A lysine on a surface loop of the target, an RNase H type-1 domain-containing protein from Actinomycetota, sat at the centre of the site, held by acidic side chains of an antibody Fv.

The target sequence was: MSRQYVIEADGGSRGNPGPAAYGTVVRDANDGRIVAEAAGYLGETTNNVAEYNGLVTGLQIVARLDPEAHVEARLDSKLVVEQMSGRWKIKHPDMRQLALQARDAFPAHQVTYTWVPREQNKLADALVNESLDAIAVGSDGEIERLY

The starting Fv was: VH: DVQLQESGPSLVKPSQTLSLTCSVTGDSISDFDWSWIRKFPGNRLEYMGFVDNDGYKEYNPSLKSRISITRDTSKNQYYLDLNSVTTEDTATYYCANDEIGYWGQGTLVTVSA VL: DIVLTQSPATLSVTPGNSVSLSCRASQSVSNYLHWYQQKSHESPRLLIKYASELESGIPSRFSGSGSGTDFTLSINSVETEDFGMYFCQQDEDDVPTFGGGTKLEIK

The two are predicted to dock like this:
Amino acid sequence: MSRQYVIEADGGSRGNPGPAAYGTVVRDANDGRIVAEAAGYLGETTNNVAEYNGLVTGLQIVARLDPEAHVEARLDSKLVVEQMSGRWKIKHPDMRQLALQARDAFPAHQVTYTWVPREQNKLADALVNESLDAIAVGSDGEIERLY
Amino acid sequence: DVQLQESGPSLVKPSQTLSLTCSVTGDSISDFDWSWIRKFPGNRLEYMGFVDNDGYKEYNPSLKSRISITRDTSKNQYYLDLNSVTTEDTATYYCANDEIGYWGQGTLVTVSA
Amino acid sequence: DIVLTQSPATLSVTPGNSVSLSCRASQSVSNYLHWYQQKSHESPRLLIKYASELESGIPSRFSGSGSGTDFTLSINSVETEDFGMYFCQQDEDDVPTFGGGTKLEIK
């Protein structure tokens, strides 16, 4: 019986470019239980960089949990979903680097990418904002929760 | 459906700046990469450059010192500025969406004294 | 710059016959090769992306094949609306470039 996980990934930049963070939620696909949450501050960068970092981090978490698992990666970024699915060319060198990191983090044939509307990605969005709010008050903005 | 339309002057004098607007309807410019392509007399096509959904830009090296591509997401428009034009810049200018392969109808710009 | 050479420059065909159009790259472009159709006074229309992927809404009589440096656009049973110019375009890494085009005309 192969394990399945769902990643809900997001990223955002206040100002774009501006202070940016990623957020990612990892769920057990069988029961929907959250098994991990992560967020982190990226410094000054763009929405696309932040979105990709959420994906990479989510895949790295699943790789540590079960490298043989199948993953559905859900994002509200059409660009990331289409580029990682191979339907759109990746032109920006920073996105190419992050796409390579995603490929290195988890085998491509074990991952499917699904676009979701923003209202179905609220937990990942909340993690992004939690990280940015922490930075605004002098904390390091790093969040990691394992369940 | 995405629709693109070029607008701007049809005649520009040498040494001036050629400025064009691409108006996009049917989708947000923040979702895609947007480019400028020109077709010279004799049917030769040249890719000029693009702006991505976050405002990142890359230009054809042959034009890099003269070209600027910018956007205004509030108007859903993106722009071409080509400085110091010569008669060799006479062409039909197209705006395009690279991912879907949709092009505007094109606008002929003649550079003549 | 990657040079794309299209052949033949002009292809005359009677409707109902099948044709193949060639595009050769000066170096490998992997599968980052796309085909466009442009009729007189119209904008280019994407037919095939990534060498062989038929664009949504394009008739199935169009198909693409090849990889690396040699690419072919095939039109099975040419129809009267197919006459016009055909361009290949690469966007593998650097500046995208276009072929010089093949004119498909009625024989």

All structures and binding effects described here were predicted by computation, and none was measured in an experiment. Numbering is sequential along each chain, and antibody residues are marked VH or VL.

That lysine, target Lys91, formed salt bridges with VH Asp33 and VH Asp98 and lay against VH Phe50. On the same loop, target Trp88 touched VH Phe32 and VH Glu99, while target Lys89 hydrogen-bonded to the backbone of CDR-L3. Nearby, VH Asn53 and VH Asp54 engaged a polar patch made of target Asn16, Thr46 and Asn48.

The first variant changed VH glutamate 99 to asparagine, and predicted affinity increased. This CDR-H3 position rested against target Trp88 both before and after, so the contacts did not explain the gain. A shorter, neutral amide may be easier to bury beside an indole ring than a carboxylate, which holds water tightly. This variant became the baseline.

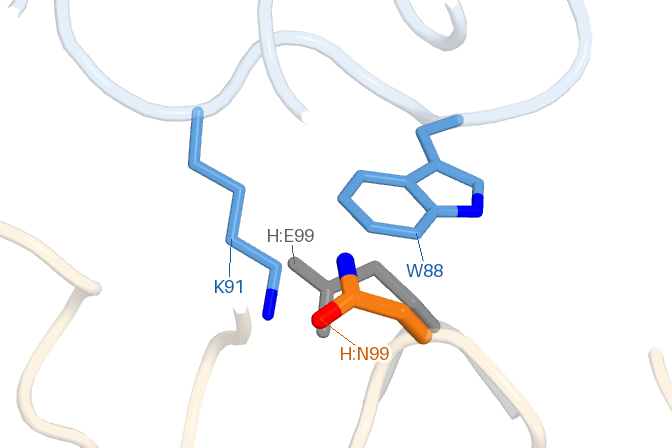
VH glutamate 99 to asparagine is shown near target Trp88 and Lys91, with the old side chain gray, the new one orange and target residues blue. Only one of the repeated predictions is pictured each time, with dashes for its possible hydrogen bonds; the text follows the consensus of the predictions, so the two can differ.

Swapping VH aspartate 33 to asparagine and VL aspartate 91 to valine made predicted affinity fall sharply. In CDR-H1, the neutral VH Asn33 lost the salt bridge to target Lys91, and in CDR-L3, VL Val91 lost a backbone hydrogen bond to target Lys89. New contacts, including a salt bridge from VL Glu92 to target Lys89, did not compensate. Removing negative charge beside these lysines was a plausible cause, though the two swaps could not be separated.

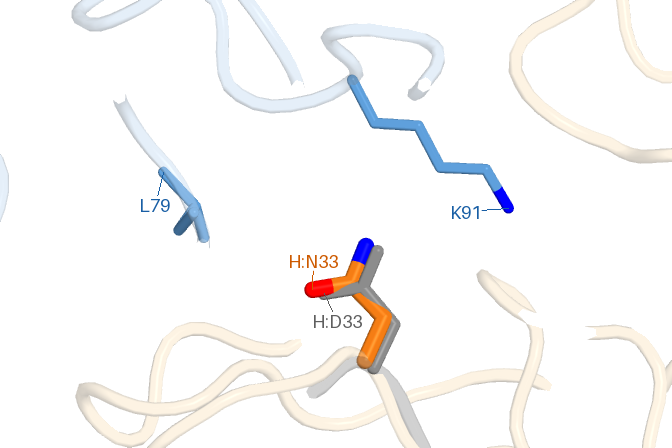
VH aspartate 33 to asparagine is shown with target Leu79 and Lys91.

Changing VH aspartate 31 to threonine and VH aspartate 33 to lysine greatly decreased predicted affinity. No reliable bound structure emerged, so there were no new contacts to inspect. VH Asp31 had only grazed target Trp88, whereas VH Asp33 had paired with target Lys91. Repulsion between the new lysine and the target's was therefore the likelier explanation.

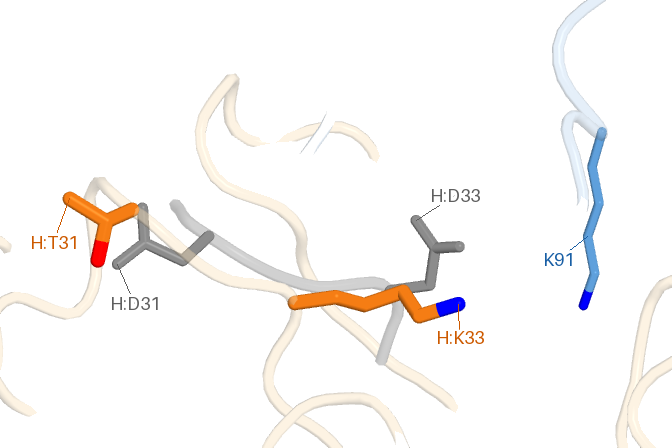
VH aspartate 31 to threonine and aspartate 33 to lysine are shown with target Lys91.

With VH phenylalanine 32 to tyrosine and VH aspartate 33 to glutamate, predicted affinity rose. The tyrosine kept the aromatic contact with target Trp88 and also reached target Lys78, on a helix. The glutamate preserved the salt bridge and packing with target Lys91. Elsewhere, VH Asp27 gained a salt bridge to target Lys78, and VL Tyr32 settled against target Lys89. Together, these conservative swaps seemed to widen the interface while retaining its charge pairing, and both were carried forward.

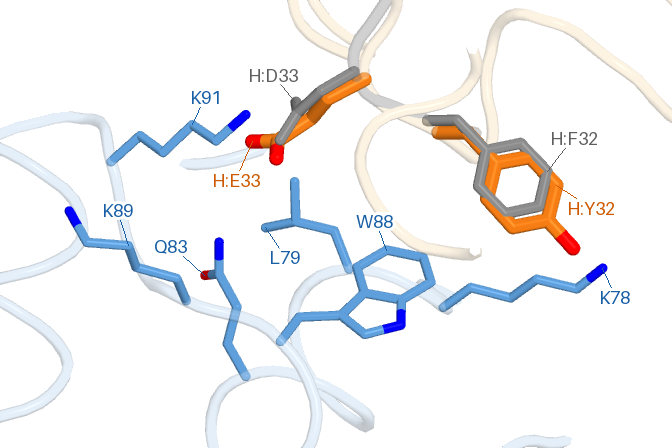
VH phenylalanine 32 to tyrosine and aspartate 33 to glutamate appear among target Lys78, Trp88, Lys89 and Lys91.

The next pair, VH glycine 55 to aspartate and VL aspartate 94 to asparagine, was expected to enhance affinity. VH position 55, in CDR-H2, made no lasting target contact in either form. VL Asp94 had made none either, but the asparagine hydrogen-bonded to target Lys89 and to the backbone of target Lys91, against which it also packed. A backbone hydrogen bond from VL Asp91 to target Lys89 was lost. An amide can donate hydrogen bonds as well as accept them, which may suit this loop, although neither swap was tested alone. Both joined the baseline.

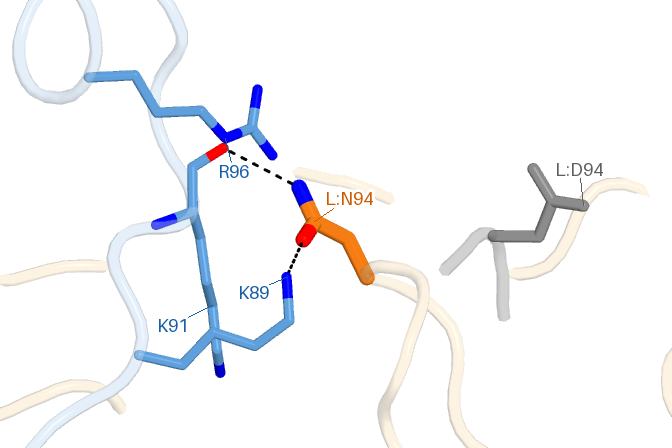
VL aspartate 94 to asparagine is shown with target Lys89, Lys91 and Arg96, with the old binder laid onto the new pose.

VH aspartate 52 to isoleucine, combined with VH asparagine 99 to aspartate, brought a large decrease in predicted affinity. The isoleucine only brushed target Asn48, Leu79 and His92, gaining little packing for its hydrophobic bulk. VH Asp99 still touched target Trp88, but it restored a negative charge whose removal had earlier helped. Hydrogen bonds from VL Tyr50 to the target Arg87 backbone and from VL Asn94 to target Lys89 also disappeared.

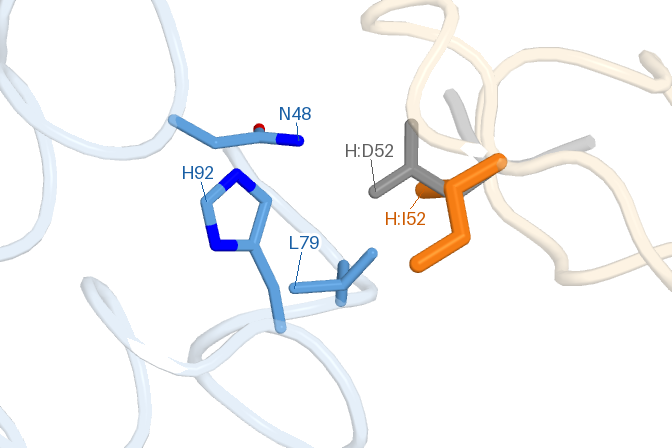
VH aspartate 52 to isoleucine is shown beside target Asn48, Leu79 and His92.

When a variant took VH glutamate 33 to tyrosine and VH glutamate 58 to glycine, predicted affinity fell steeply. The tyrosine hydrogen-bonded to target Gln83 and the target Lys91 backbone but could not form the salt bridge. The glycine gave up a faint contact with that lysine, and VL Asn94 lost its hold on the loop. New hydrogen bonds apparently could not repay the lost charge pairing and VL contacts.

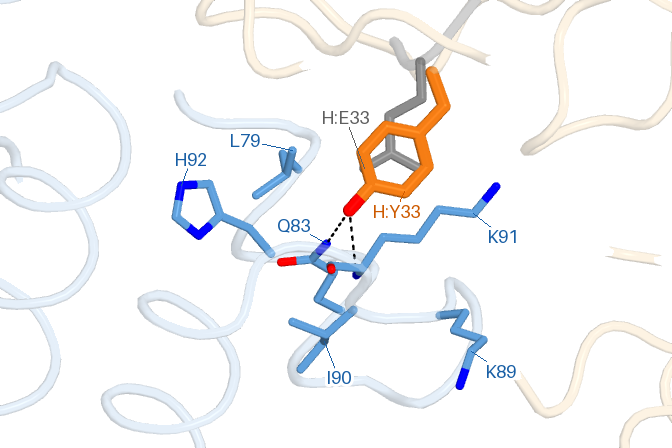
VH glutamate 33 to tyrosine is shown among target Leu79, Gln83, Lys89 and Lys91.

A single swap, VH aspartate 31 to valine, left predicted affinity about the same. The aspartate had skimmed target Lys78, Leu79 and Trp88, while the valine packed against target Lys78. A little nonpolar contact may have balanced the loss of a loose electrostatic attraction. The baseline kept its aspartate.

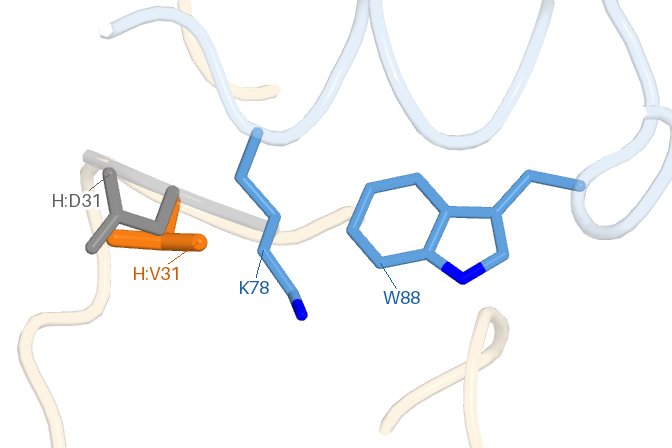
VH aspartate 31 to valine is shown with target Lys78 and Trp88.

VH aspartate 54 to phenylalanine with VH asparagine 99 to histidine was expected to reduce affinity greatly. The complex could not be modelled with confidence. VH Asp54 had hydrogen-bonded to target Asn16, Thr46 and Asn48 and to the backbone of target Asn47 and Asn48, which a phenyl ring cannot do. The larger histidine beside target Trp88 could equally have been responsible.

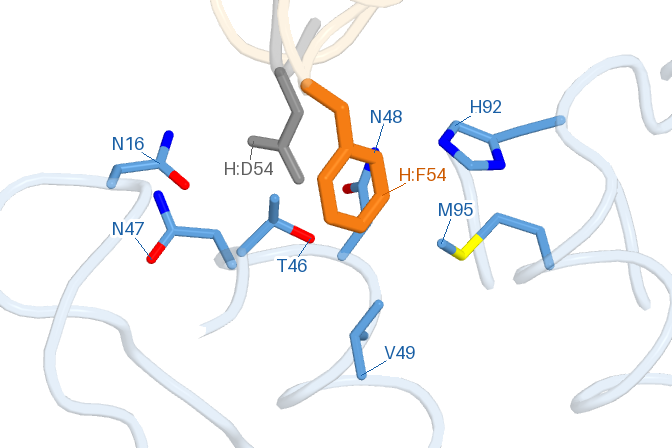
VH aspartate 54 to phenylalanine is shown near target Asn16, Thr46, Asn47 and Asn48, with the variant laid onto the earlier pose.

After swapping VH aspartate 31 to tryptophan and VH asparagine 53 to isoleucine, predicted affinity decreased markedly. The tryptophan leaned on target Lys78, much as valine had. The isoleucine traded a hydrogen bond to target Asn48 for packing against that residue and target Leu79, and neighbouring VH Asp54 lost its bond to target Asn16. Disturbing this polar network was a reasonable explanation, though the bulky tryptophan may have contributed.

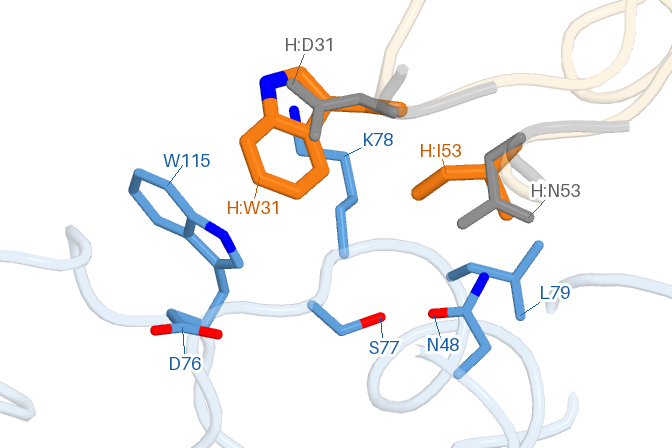
VH aspartate 31 to tryptophan and asparagine 53 to isoleucine appear with target Asn48, Lys78 and Leu79.

On its own, VH phenylalanine 50 to proline caused a large fall in predicted affinity. The CDR-H2 ring had lain against target Lys91, and proline made no stable contact. VH Glu33 also lost its salt bridge and packing with that lysine, and VH Asn53 lost its bond to target Asn48. The ring probably supported the hydrocarbon stem of the lysine, and proline may additionally have distorted the antibody backbone.

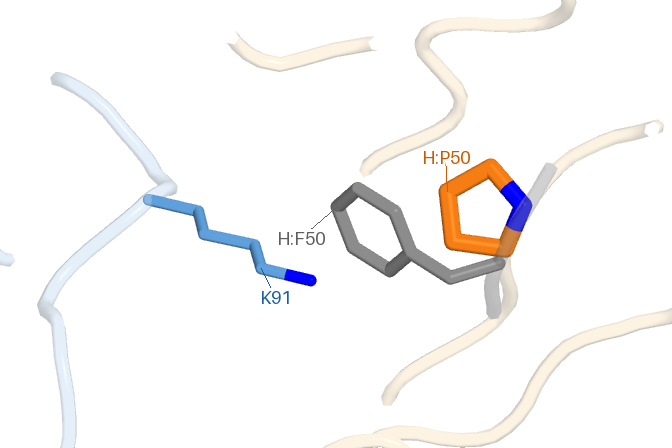
VH phenylalanine 50 to proline is shown with target Lys91.

Changing VH aspartate 31 to asparagine and VL aspartate 93 to serine made no appreciable difference to predicted affinity. Both positions stayed at the fringe, the first near target Lys78, Leu79 and Trp88 and the second near target Lys89. Acids that were merely close to a lysine, without a salt bridge, seemed dispensable. Neither swap was kept.

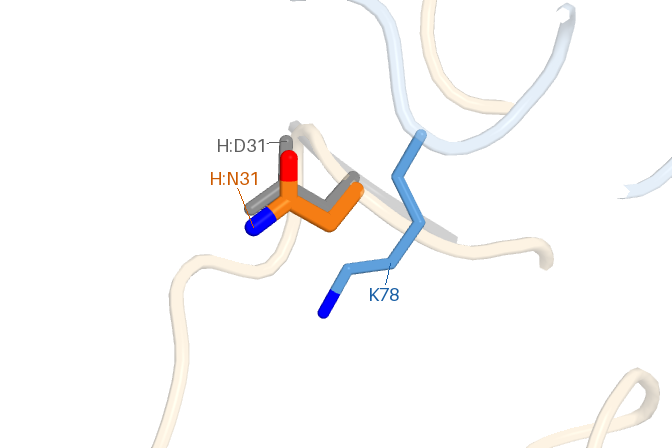
VH aspartate 31 to asparagine is shown beside target Lys78.

For VH glutamate 58 to tyrosine with VH asparagine 99 to methionine, predicted affinity fell far below the baseline. The tyrosine found no steady partner. The methionine packed against target Leu79 and Trp88, and its backbone bonded to that of target Lys89. However, the Fv shifted, VH Glu33 stopped packing against target Lys91, and VH Asp54 exchanged its side-chain bonds to target Asn16 and Thr46 for others. Extra local contact may have come at the cost of the overall fit.

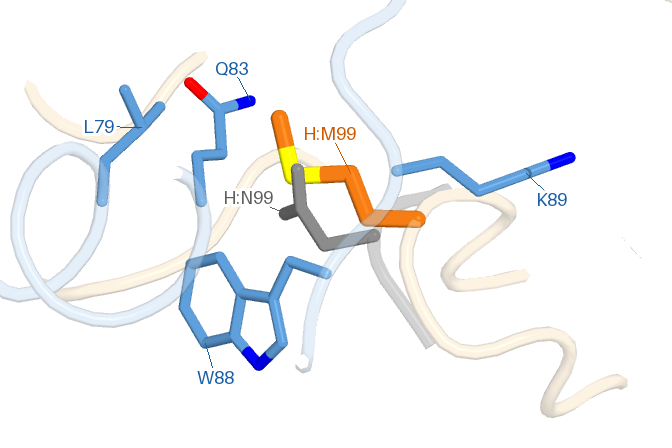
VH asparagine 99 to methionine is shown with target Leu79, Trp88 and Lys89, with the old binder laid onto the new pose.

With VH aspartate 27 to phenylalanine and VH aspartate 54 to lysine, predicted affinity held roughly level. The phenylalanine lost the salt bridge to target Lys78. The lysine gave up the aspartate's network, bonding to target Asn16 through its backbone and touching target Asn47, close to the like charge of target Arg118. The pose shifted and VH Glu33 lost its bridge to target Lys91, while VH Asp52 bonded to target Asn48 and VH Phe50 met target His92. This rearrangement may have offset the losses, but the contacts did not fully explain the result. The baseline stood.

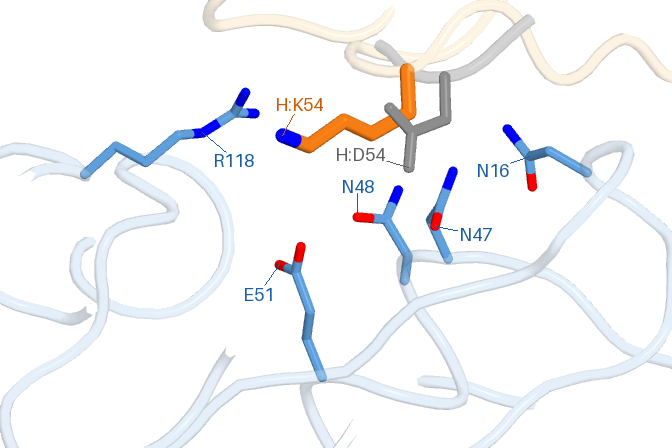
VH aspartate 54 to lysine is shown near target Asn16, Asn47 and Arg118, with the old binder laid onto the new pose.

VL alanine 51 to isoleucine left predicted affinity essentially unchanged. Neither side chain engaged the target from this CDR-L2 position. Backbone hydrogen bonds from VL Asp91 and VL Asp93 to target Lys89 appeared without evident benefit, and the alanine was retained.

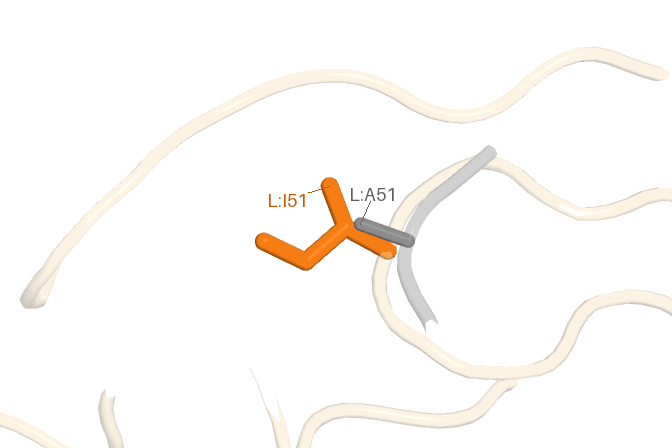
VL alanine 51 to isoleucine is shown with no target residue close enough to draw.

Pairing VH aspartate 54 to tyrosine with VL asparagine 94 to threonine gave about the same predicted affinity. The tyrosine lay against target Asn47, Asn48 and Glu51 and hydrogen-bonded to the glutamate, so an aromatic ring could be accommodated here. The threonine lost the bonds to target Lys89 and Lys91 and touched target Pro93 instead. Again the Fv shifted, breaking the VH Glu33 salt bridge and bringing VH Asp52 to target Asn48. This looked like an alternative fit of similar quality, and it was not adopted.

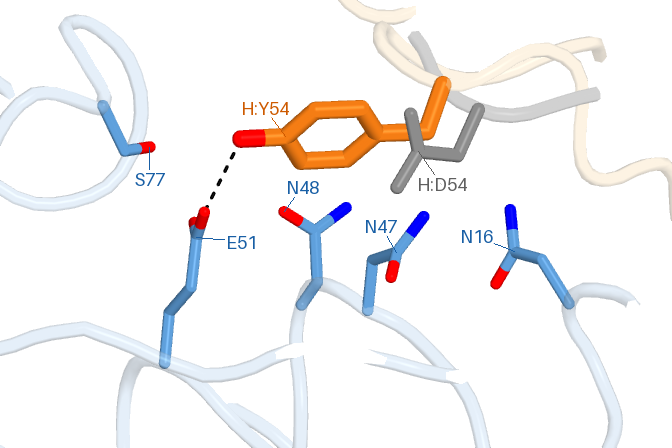
VH aspartate 54 to tyrosine is shown near target Asn16, Asn47, Asn48 and Glu51, with the old binder laid onto the new pose.

Swapping VH aspartate 98 to glutamine and VL asparagine 94 to glutamine was expected to reduce affinity substantially. Neither glutamine held on to the target. Target Lys91 lost its CDR-H3 salt bridge, its contacts with VL position 94 and its packing against VH Glu33. The missing charge probably mattered, and the longer VL amide may have fitted poorly where asparagine had bonded.

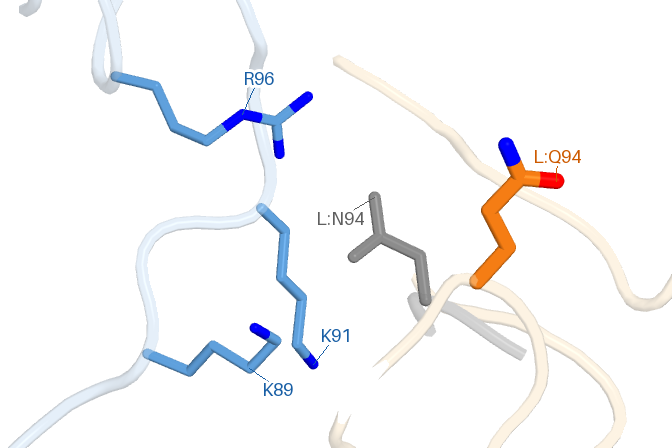
VL asparagine 94 to glutamine is shown with target Lys89, Lys91 and Arg96.

The best design was therefore the baseline set by the fifth variant, carrying VH Tyr32, Glu33, Asp55 and Asn99 together with VL Asn94. Its predicted affinity was far above that of the starting Fv, and its interface was modelled with confidence.

Its sequence was: VH: DVQLQESGPSLVKPSQTLSLTCSVTGDSISDYEWSWIRKFPGNRLEYMGFVDNDDYKEYNPSLKSRISITRDTSKNQYYLDLNSVTTEDTATYYCANDNIGYWGQGTLVTVSA VL: DIVLTQSPATLSVTPGNSVSLSCRASQSVSNYLHWYQQKSHESPRLLIKYASELESGIPSRFSGSGSGTDFTLSINSVETEDFGMYFCQQDEDNVPTFGGGTKLEIK

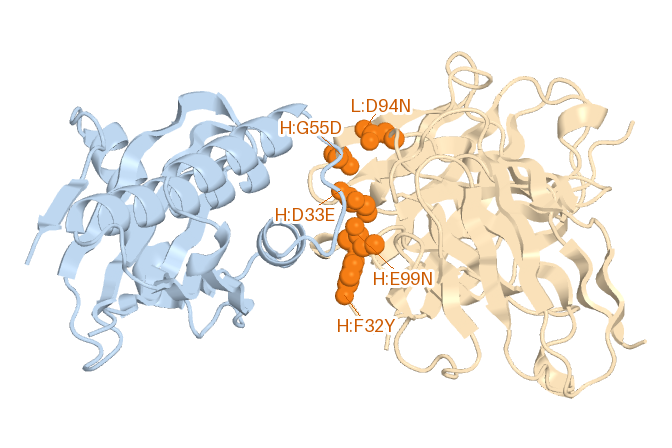
The whole final complex is shown with the target pale blue, the binder pale orange and the side chains that differ from the start as orange spheres.

Overall, the predictions favored a binder that surrounded target Lys91 with acids at VH 33 and VH 98, an aromatic ring at VH 50 and a short amide at VL 94. Beside target Trp88, they favored a small, neutral asparagine at VH 99 and a tyrosine at VH 32 that also reached target Lys78. At the patch around target Asn48, hydrogen-bonding side chains at VH 53 and VH 54 served well, although lysine or tyrosine at VH 54 was tolerated in a shifted pose. Peripheral positions such as VH 31, VL 51 and VL 93 offered little. Most of these preferences were inferred from paired swaps, but the changes to avoid appeared to be neutral or positive replacements for the acids bridging target Lys91, proline at VH 50, a hydrophobic residue at VH 53, and acidic or bulkier side chains at VH 99.